The surface covered by the antibody Fv was a helical face of an ESAT-6-like protein from Bacilli, rich in charged and polar side chains. Every statement about binding here rests on computed structures and outcomes, not on experimental measurement.

Target sequence: MSGQIRMSPAELRDRSKTYGRKGQDIEQILRELEQLQEQLRGEWEGEAFRKFDDQFQQLKPKVTDFSNLMHQIEQQLSKTATAVEENDAALSRNFGLN

Starting design: VH: EVQLVESGGGLVQPGGSLRLSCAASGFRFEYYEMNWVRQAPGKGLEWVSYINSMSDIIYYADSVKGRFTISRDNAKNSLYLQMNSLRAEDTAVYYCARDDIYEDETVVTNYFDYWGQGTLVTVSS VL: DIVMTQSPLSLPVTPGEPASISCRSSQSVLQFTGNSYLDWYLQKPGQSPQLLIYLVSNRFSGVPDRFSGSGSGTDFTLKISRVEAEDVGVYYCMQNYYLYTFGQGTRLEIK

Predicted starting complex, target first:
């Protein structure tokens, strides 16, 4: 089923920025948790912490991938807005509206 | 042409309040993110606050968080900064800046492509 | 918080000579796409800031080609191939990787 775009290119571009900003927020949250992890590593000893830390290290790339996905969605939506603008301009020229 | 005009600056005592306005014209204000940036006399630029087009994403610099409130009225093409509990270190020229998107095949970014002339806020006893 | 550090803070230059300004970030501003989120602004005397360079090396509209930017990750450079009198002012780098942080500024003066 083909999709229908029901907002202006400018509105679509604006909403795309939300994904970029949320991606940035996720990166900052991960950075804050990394700082806490470093503090715990210096203050907490034993097997329980090592297993917790191993899980955290395995989680980090997944969070990074999610943040990168948010930035990719932003780019895709912004490029879609540009493509719609260009298609409207091309159609206007085809009708001699230039 | 794109124009941004700040107003509402003045002299205020520590602990006081001011509300800055930025009047926008020459573009579709409702489609742009907006920022406040300040510059203390003889000093460099410091970013203060950001608001997106829908006012549902807002950020503040740590130095003003809890004391300043950014807002906008898209029907009036206006950006605002409510400043409460003012301190001497808030003395600065305050600029509004338009945050515009750039994109190409590989990247999306933003930059401050237009700035107002600024309004001076002086906080002193 | 990403801290931006510029060097030098004051740069006297003879007209016609090159100028170079360094900017260093406290953490990488490099995105996974290979792009670094670093801009340069100029504030001429008595004026508001204006955009010169975005994404490290792209000149904004109307900026003369004697201005160029380079670098990646944490280390960035703005160069002016031949300084003119109209280039006097304070140059700021700014990161927009997470929120916005300006460097301290580099005052360029004609001597």
């Amino acid at each position: 089923m083909s999709g229908q775009i029901r907002m202006s290119p400018a509105e679509l571009r604006d909403r795309s920025k939300t994904y970029g900003r949320k991606g940035q927020d996720i990166e900052q949250i991960l950075r804050e948790l990394e700082q806490l992890q470093e503090q715990l590593r210096g203050e907490w000893e034993g097997e329980a912490f090592r297993k917790f830390d191993d899980q955290f290290q395995q989680l980090k790339p997944k969070v990074t991938d999610f943040s990168n996905l948010m930035h990719q969605i932003e780019q895709q939506l912004s490029k879609t807005a540009t493509a719609v603008e260009e298609n409207d301009a091309a159609l206007s020229r085809n009708f001699g509206l230039n | 042409e794109v124009q941004l005009v700040e107003s509402g600056g003045g002299l205020v005592q520590p602990g006081g309040s001011l509300r800055l306005s930025c009047a926008a014209s020459g573009f579709r204000f409702e489609y742009y993110e907006m920022n406040w940036v300040r510059q203390a006399p003889g000093k460099g630029l410091e970013w203060v606050s950001y608001i997106n087009s829908m006012s549902d994403i807002i950020y503040y610099a740590d130095s003003v968080k809890g004391r300043f409130t950014i807002s906008r009225d898209n029907a009036k093409n206006s950006l605002y900064l409510q400043m409460n509990s003012l301190r001497a270190e808030d003395t600065a020229v305050y600029y509004c800046a338009r945050d515009d998107i750039y994109e190409d095949e590989t990247v999306v970014t933003n930059y401050f492509d237009y700035w107002g002339q600024g309004t001076l806020v002086t906080v002193s006893s | 918080d990403i801290v931006m550090t510029q060097s030098p803070l004051s740069l006297p230059v003879t007209p016609g000579e090159p100028a170079s300004i360094s900017c260093r970030s406290s953490q990488s501003v490099l995105q996974f796409t290979g792009n670094s989120y670093l801009d340069w602004y100029l504030q001429k005397p008595g004026q508001s800031p204006q955009l010169l360079i975005y994404l490290v090396s792209n000149r904004f509209s109307g900026v003369p080609d004697r201005f160029s930017g380079s670098g990646s990750g944490t280390d960035f450079t703005l160069k002016i191939s031949r300084v003119e009198a109209e280039d006097v002012g304070v140059y700021y780098c700014m990161q927009n990787y997470y929120l916005y942080t300006f460097g301290q500024g580099t005052r360029l003066e004609i001597k």

Numbering is sequential along each chain, and binder residues are identified as heavy-chain or light-chain. In the starting model, the heavy chain covered the target from Ala10 to Asp25, including Lys17 and Arg21, while CDR-H3 reached across to target Gln75, Ser78, Lys79 and Thr82. The light chain lay against target Gln24, Gln28, Arg31, Asn68 and Gln72.

## Mutant 1

This mutant combined heavy-chain Glu33→Gln and Met54→Asp with light-chain Gln31→Ser; predicted binding was greatly diminished. Heavy-chain Glu33 had formed a salt bridge with target Arg21, and Met54 had rested against target Arg15, whereas light-chain Gln31 only grazed target His71. No reliable complex emerged. Neutralising the glutamate, or placing an acid near target Asp14, may have contributed.

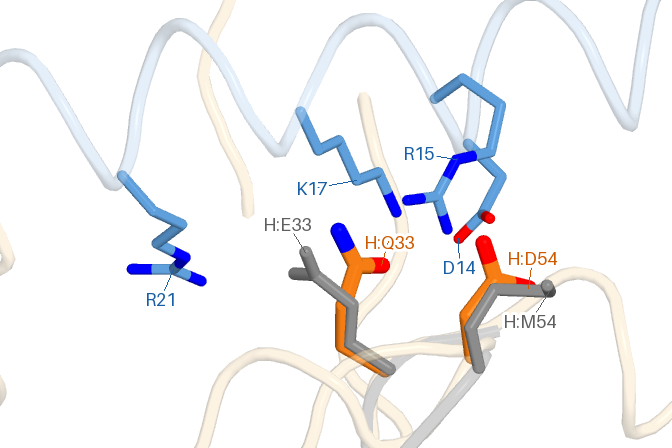
Heavy-chain Glu33→Gln and Met54→Asp, overlaid on the earlier pose near target Asp14, Arg15, Lys17 and Arg21, with old side chains gray, new ones orange and target residues blue. These views use one predicted model apiece and draw its polar contacts as dashes; only those that persist from model to model count as bonds in the text.

## Mutant 2

Heavy-chain Tyr59→Gln with light-chain Gln27→Ala, Tyr97→His and Tyr98→Gly made the binder far inferior in predicted binding. The original residues had hydrogen-bonded to target Asp25, Arg31 and Gln24 and packed against Gln28. Stripping so much from one patch plausibly explained why the mutant could not be placed with confidence.

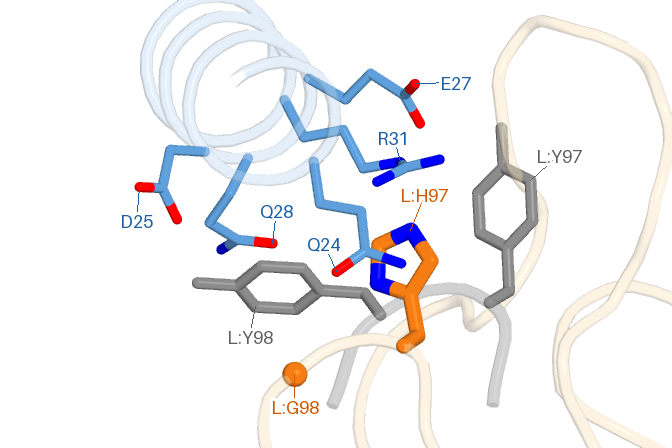
Light-chain Tyr97→His and Tyr98→Gly near target Gln24, Gln28 and Arg31.

## Mutant 3

With heavy-chain Ile101→Tyr and light-chain Phe32→Tyr and Tyr100→Asp, predicted binding worsened. Heavy-chain Tyr101 retained the packing on target Arg13 and Lys17 and added a hydrogen bond to Ser78, while light-chain Tyr32 exchanged target Gln72 for His71. Light-chain Asp100 lost the hydrogen bond to target Arg21, suggesting that complementary charge could not replace the tyrosine's reach.

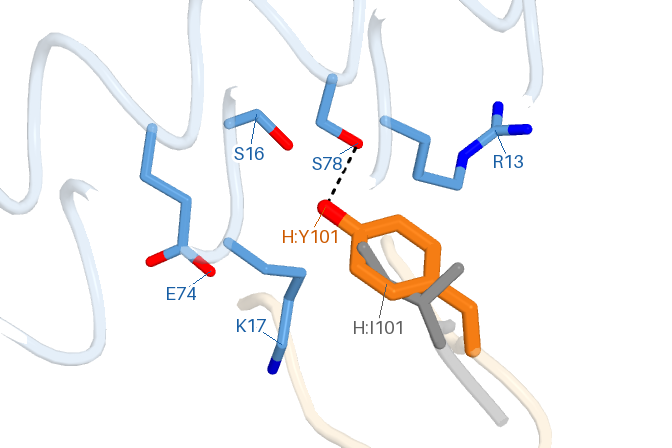
Heavy-chain Ile101→Tyr near target Arg13, Lys17 and Ser78.

## Mutant 4

The binder with heavy-chain Asp56→Gln and light-chain Gln27→Glu and Phe32→Tyr was predicted to be comparable to the starting design, which was retained. A heavy-chain salt bridge to target Arg15 disappeared, while light-chain Glu27 formed one with target Arg31, perhaps in compensation. Light-chain Tyr32 still packed on target Asn68, but not Gln72.

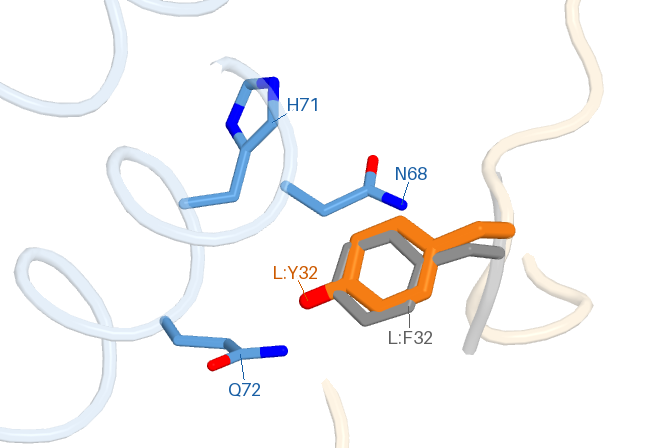
Light-chain Phe32→Tyr near target Asn68, His71 and Gln72.

## Mutant 5

The next mutant carried heavy-chain Tyr59→Phe and Thr106→Phe with light-chain Tyr97→Ala; modelled binding fell sharply, leaving no dependable pose. Heavy-chain position 59 lost the hydroxyl suited to bonding with target Asp25, and position 106 gained bulk beside target Gln75. Light-chain Tyr97 had bonded to target Gln24 through its backbone, which alanine could in principle also do.

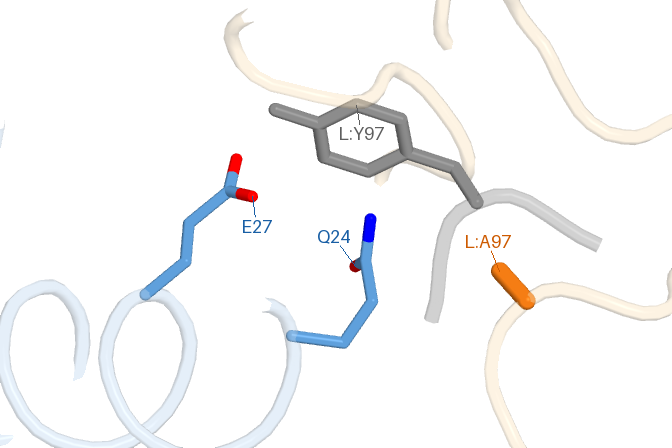
Light-chain Tyr97→Ala near target Gln24 and Glu27.

## Mutant 6

Light-chain Gln31→Arg alone made the binder superior in predicted binding, and it became the best design so far. Where glutamine had only brushed target His71, arginine packed against it, hydrogen-bonded to it and formed a salt bridge with target Glu27. Its length and positive charge apparently allowed it to bridge both helices.

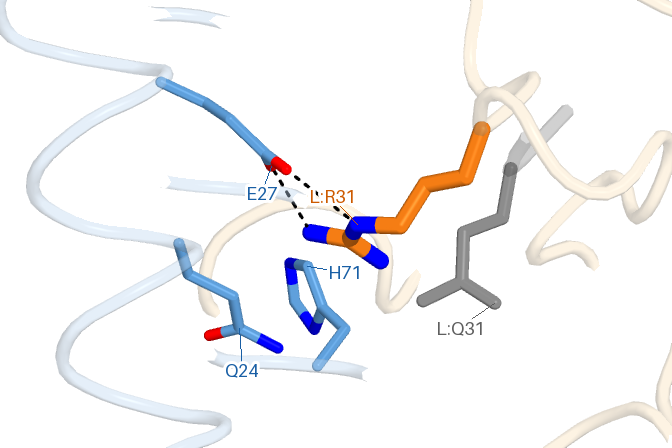
Light-chain Gln31→Arg near target Gln24, Glu27 and His71.

## Mutant 7

When heavy-chain Tyr59→Phe was paired with light-chain Tyr98→Asp, predicted binding worsened greatly and no credible pose was found. The first substitution again removed the hydroxyl facing target Asp25. The second replaced a ring lying on target Gln24 and Gln28 with a short acid, which Asp25 may have repelled.

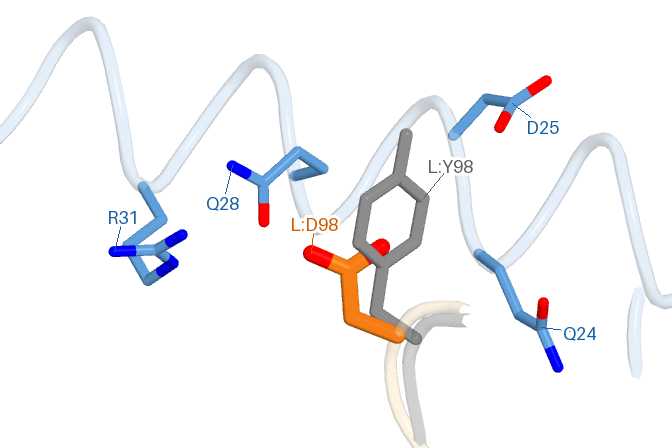
Light-chain Tyr98→Asp, overlaid on the earlier pose near target Gln24, Asp25 and Gln28.

## Mutant 8

The binder with heavy-chain Ser53→Asp and Glu103→Asp and light-chain Phe32→Trp was predicted to bind more weakly than the best design so far. Heavy-chain Asp53 replaced hydrogen bonds to target Asp14 with a probably repulsive pairing of acids. The shorter heavy-chain Asp103 gained a salt bridge with target Arg13 and held Ser78, but lost Thr82. Light-chain Trp32 kept the phenylalanine's contacts.

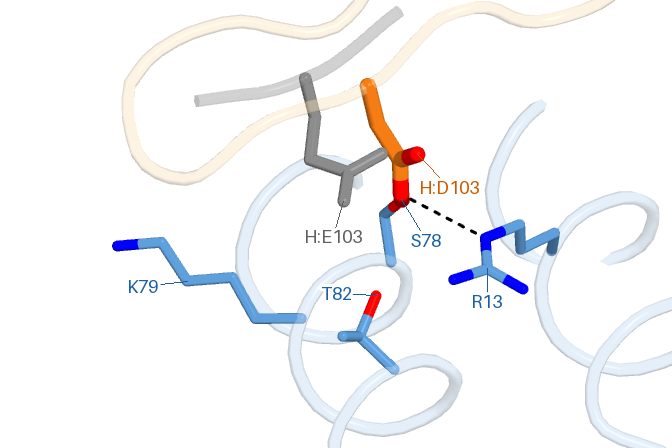
Heavy-chain Glu103→Asp near target Arg13, Ser78 and Thr82.

## Mutant 9

This mutant joined heavy-chain Asn110→Asp to light-chain Phe32→Leu, Tyr97→Asn and Tyr100→Ser; predicted binding was severely diminished, with no trustworthy pose. Heavy-chain Asn110 and light-chain Tyr97 had made only marginal contact. The clearer losses were the light-chain ring against target Asn68 and Gln72 and the tyrosine bonded to target Arg21, though neither was tested alone.

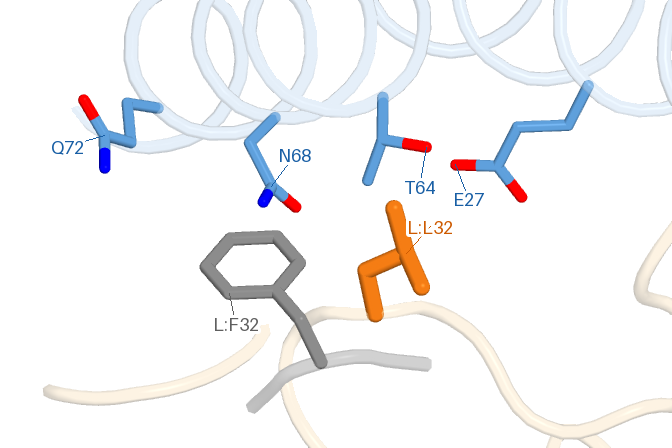
Light-chain Phe32→Leu near target Asn68 and Gln72.

## Mutant 10

Light-chain Leu99→Met left the binder inferior in predicted binding. Leucine had scarcely reached target Gln24, and methionine made no lasting contact. The effect therefore seemed indirect: light-chain Arg31 lost its bonds to target Glu27 and His71, and heavy-chain Tyr59 its packing on target Asp25.

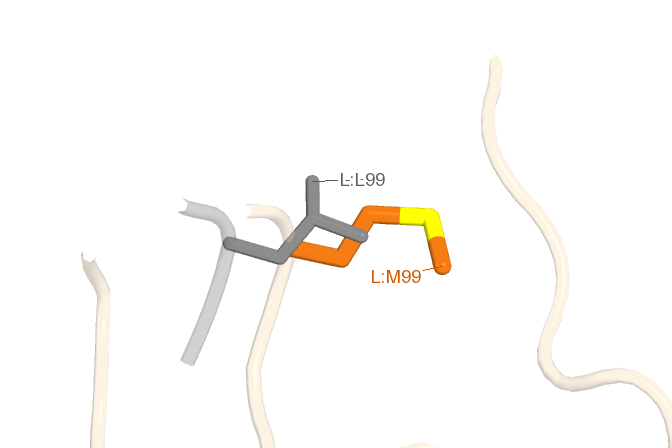
Light-chain Leu99→Met, with no target residue near enough to be drawn.

## Mutant 11

With heavy-chain Asn52→Asp, Asp56→Asn and Glu105→Ala and light-chain Tyr100→Asp, computed binding worsened. Heavy-chain Asp52 brought a like charge beside target Asp14. Heavy-chain Asn56 and Ala105 gave up salt bridges to target Arg15 and Lys79, respectively, although the backbone bond to Gln75 survived. Light-chain Asp100 again failed to engage target Arg21. Each change was a plausible liability.

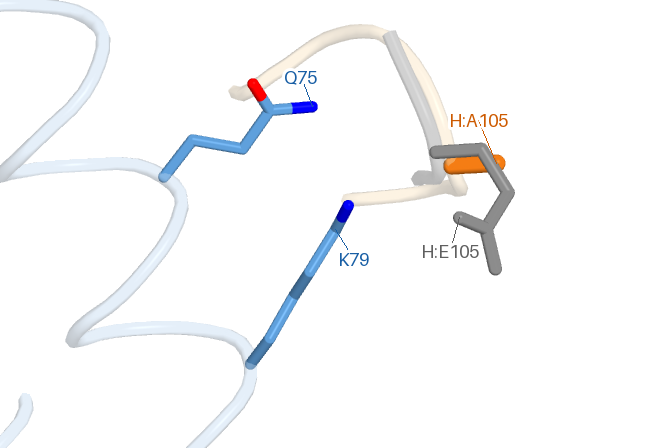
Heavy-chain Glu105→Ala near target Gln75 and Lys79.

## Mutant 12

The binder with heavy-chain Tyr111→Phe and light-chain Tyr37→Leu and Tyr98→Lys was predicted to bind more strongly and became the best design so far. Local contacts did not explain this: heavy-chain Phe111 stayed off the target, while light-chain Leu37 and Lys98 merely skimmed target Gln24 and Gln28. The pose shifted, however. Heavy-chain Asp99 gained a salt bridge with target Lys17 and heavy-chain Asn52 settled against target Asp14, while heavy-chain Glu33 lost its bridge to target Arg21.

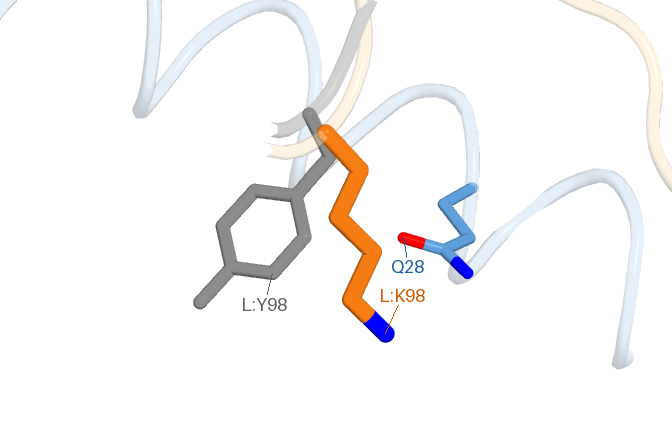
Light-chain Tyr98→Lys near target Gln28, with the old binder overlaid on the new pose.

## Mutant 13

This mutant carried heavy-chain Glu103→Arg, Thr106→Ile and Asn110→Ile with light-chain Arg31→Ser; predicted binding dropped steeply, and no convincing complex remained. Heavy-chain Glu103 had bonded to target Ser78 and Thr82, and arginine there probably faced repulsion from target Arg13 and Lys79. Heavy-chain Ile110 could not reproduce asparagine's hydrogen bond to target Lys17. Light-chain Arg31, which by then engaged target Gln24, His71 and Glu74, was cut short.

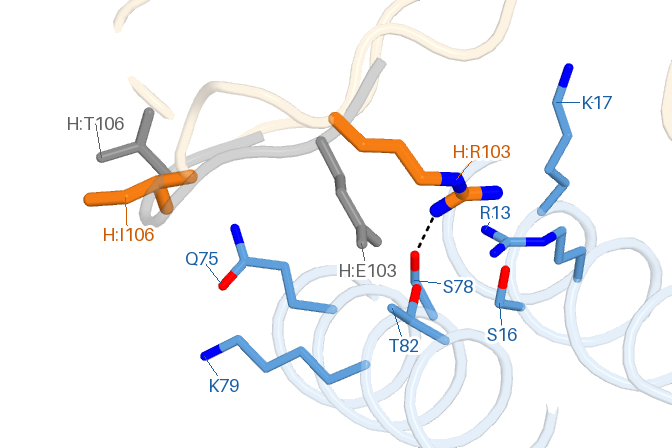
Heavy-chain Glu103→Arg and Thr106→Ile near target Arg13, Gln75, Ser78, Lys79 and Thr82.

## Mutant 14

Heavy-chain Asp99→Glu and Asn110→Ser together made the binder superior in predicted binding, and both were carried forward. Glutamate preserved the salt bridge to target Lys17 and serine the hydrogen bond, while light-chain Tyr100 regained its bond to target Arg21. A longer acid beside a smaller polar residue may have fitted the lysine better.

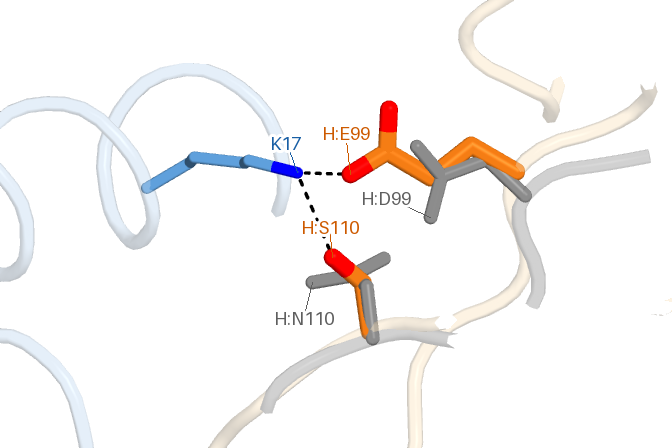
Heavy-chain Asp99→Glu and Asn110→Ser near target Lys17.

## Mutant 15

With heavy-chain Tyr31→Lys, Tyr50→His, Asp56→Ala and Tyr59→Ser, predicted binding worsened. In the heavy chain, Lys31 lost the packing on target Pro9 and Glu85, and Ala56 shed both a salt bridge to target Arg15 and a repulsion from Asp14. Both rings against target Arg21 were replaced, although heavy-chain Ser59 hydrogen-bonded to it. Heavy-chain Ser110 and light-chain Tyr100 also lost their bonds, so aromatic packing may have supported the wider network.

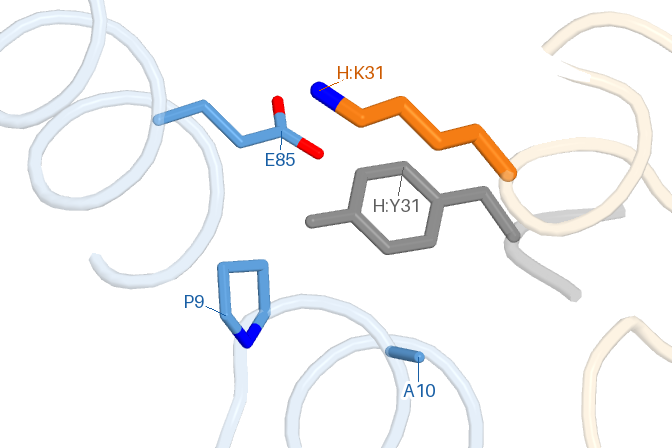
Heavy-chain Tyr31→Lys near target Pro9, Ala10 and Glu85.

## Mutant 16

The binder with heavy-chain Ser110→Ile and light-chain Ser36→Asn and Leu37→Phe was predicted to be far weaker than the best design so far. Isoleucine, lacking a polar group, forfeited the hydrogen bond to target Lys17. The light-chain substitutions changed little directly, but light-chain Ser28 and Phe32 ceased to pack on target Arg31, which suggested a disturbed CDR-L1.

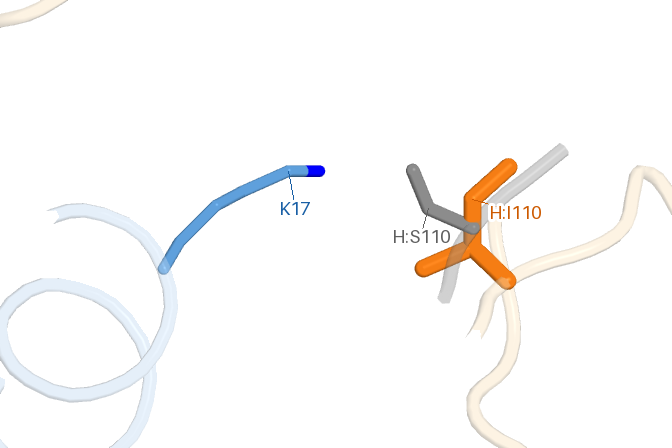
Heavy-chain Ser110→Ile near target Lys17.

## Mutant 17

This mutant combined heavy-chain Glu103→Asn with light-chain Leu30→Val, Leu37→Phe and Tyr100→Ile; modelled binding was greatly diminished. Heavy-chain Asn103 held target Ser78 but not Thr82. In the light chain, Val30 kept its backbone bond to target Arg31, but Phe37 lost touch with target Gln24 and Ile100 with Arg21. Heavy-chain Ser110 also released target Lys17. New contacts with target Asp88 apparently did not compensate.

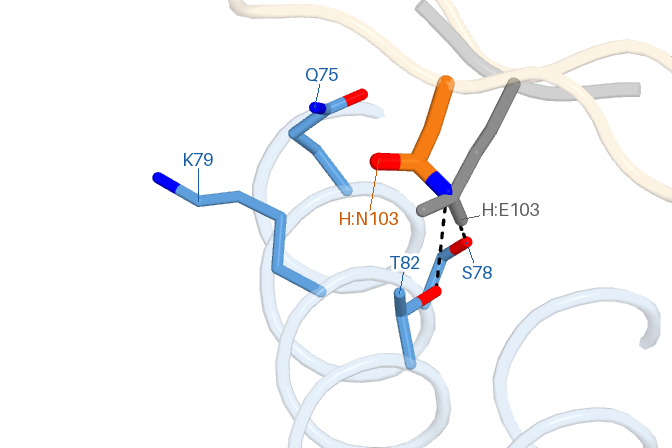
Heavy-chain Glu103→Asn near target Ser78, Lys79 and Thr82.

## Mutant 18

Heavy-chain Ser55→Gly, Ile57→Thr and Glu105→Asp with light-chain Leu30→Gln made the binder superior in predicted binding, and all were retained. Heavy-chain Asp105 formed a salt bridge with target Lys79, which the glutamate had by then only grazed. This was the most visible gain, though its contribution was not isolated. Heavy-chain Gly55 and Thr57 made little or no contact, and light-chain Gln30 kept the backbone bond to target Arg31.

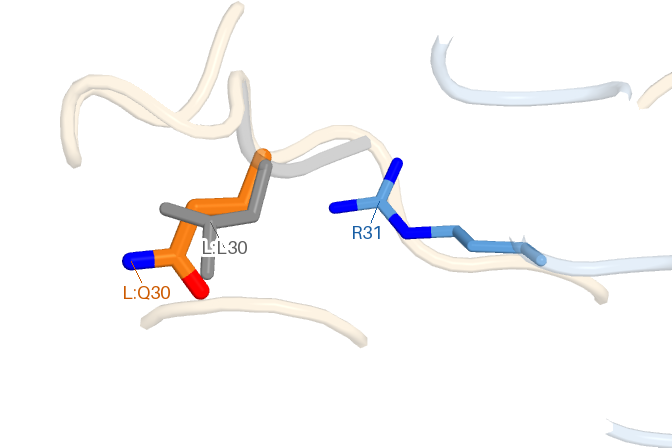
Light-chain Leu30→Gln near target Arg31.

## Requirements of the target surface

Mutant 18, which accumulated the substitutions of mutants 6, 12 and 14, was the best design overall. It had a confidently modelled interface and was predicted to bind far better than the starting design.

Final design: VH: EVQLVESGGGLVQPGGSLRLSCAASGFRFEYYEMNWVRQAPGKGLEWVSYINSMGDTIYYADSVKGRFTISRDNAKNSLYLQMNSLRAEDTAVYYCAREDIYEDDTVVTSFFDYWGQGTLVTVSS VL: DIVMTQSPLSLPVTPGEPASISCRSSQSVQRFTGNSLLDWYLQKPGQSPQLLIYLVSNRFSGVPDRFSGSGSGTDFTLKISRVEAEDVGVYYCMQNYKLYTFGQGTRLEIK

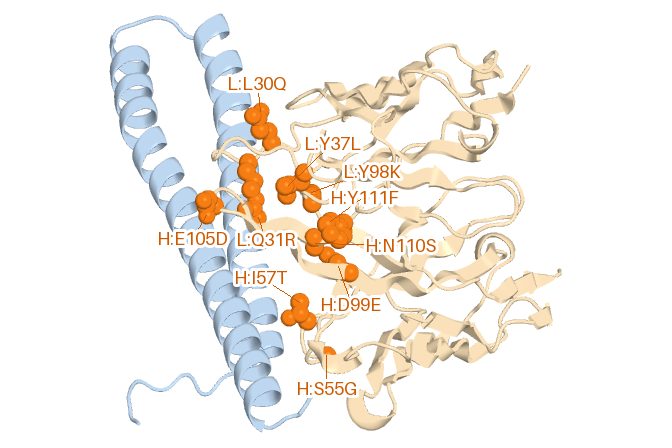
The final complex, with the target pale blue, the binder pale orange and side chains differing from the start shown as orange spheres.

The predictions favored acidic and polar partners for the target's lysines. Target Lys17 was held by heavy-chain Glu33, Glu99 and Ser110, and target Lys79 by heavy-chain Asp105. Heavy-chain Glu103 had the length to bond with both Ser78 and Thr82 of the target. Target Arg21 was best served by tyrosines, packing from heavy-chain positions 50 and 59 and hydrogen-bonding from light-chain position 100, while target Asp14 suited the neutral heavy-chain Asn52 and Ser53.

In the light chain, the predictions favored arginine at position 31, the only substitution shown to help on its own, which finally spanned target Gln24, His71 and Glu74. Beside it, light-chain Phe32 and Tyr97 provided aromatic contact along the target from Gln24 to Arg31.

The changes to avoid, inferred mostly from combined substitutions, were additional acids beside target Asp14, isoleucine at heavy-chain position 110, shortening or charge reversal of heavy-chain Glu103, and loss of the tyrosines around target Arg21. Even a conservative change with little direct contact, light-chain Leu99→Met, was predicted to weaken binding.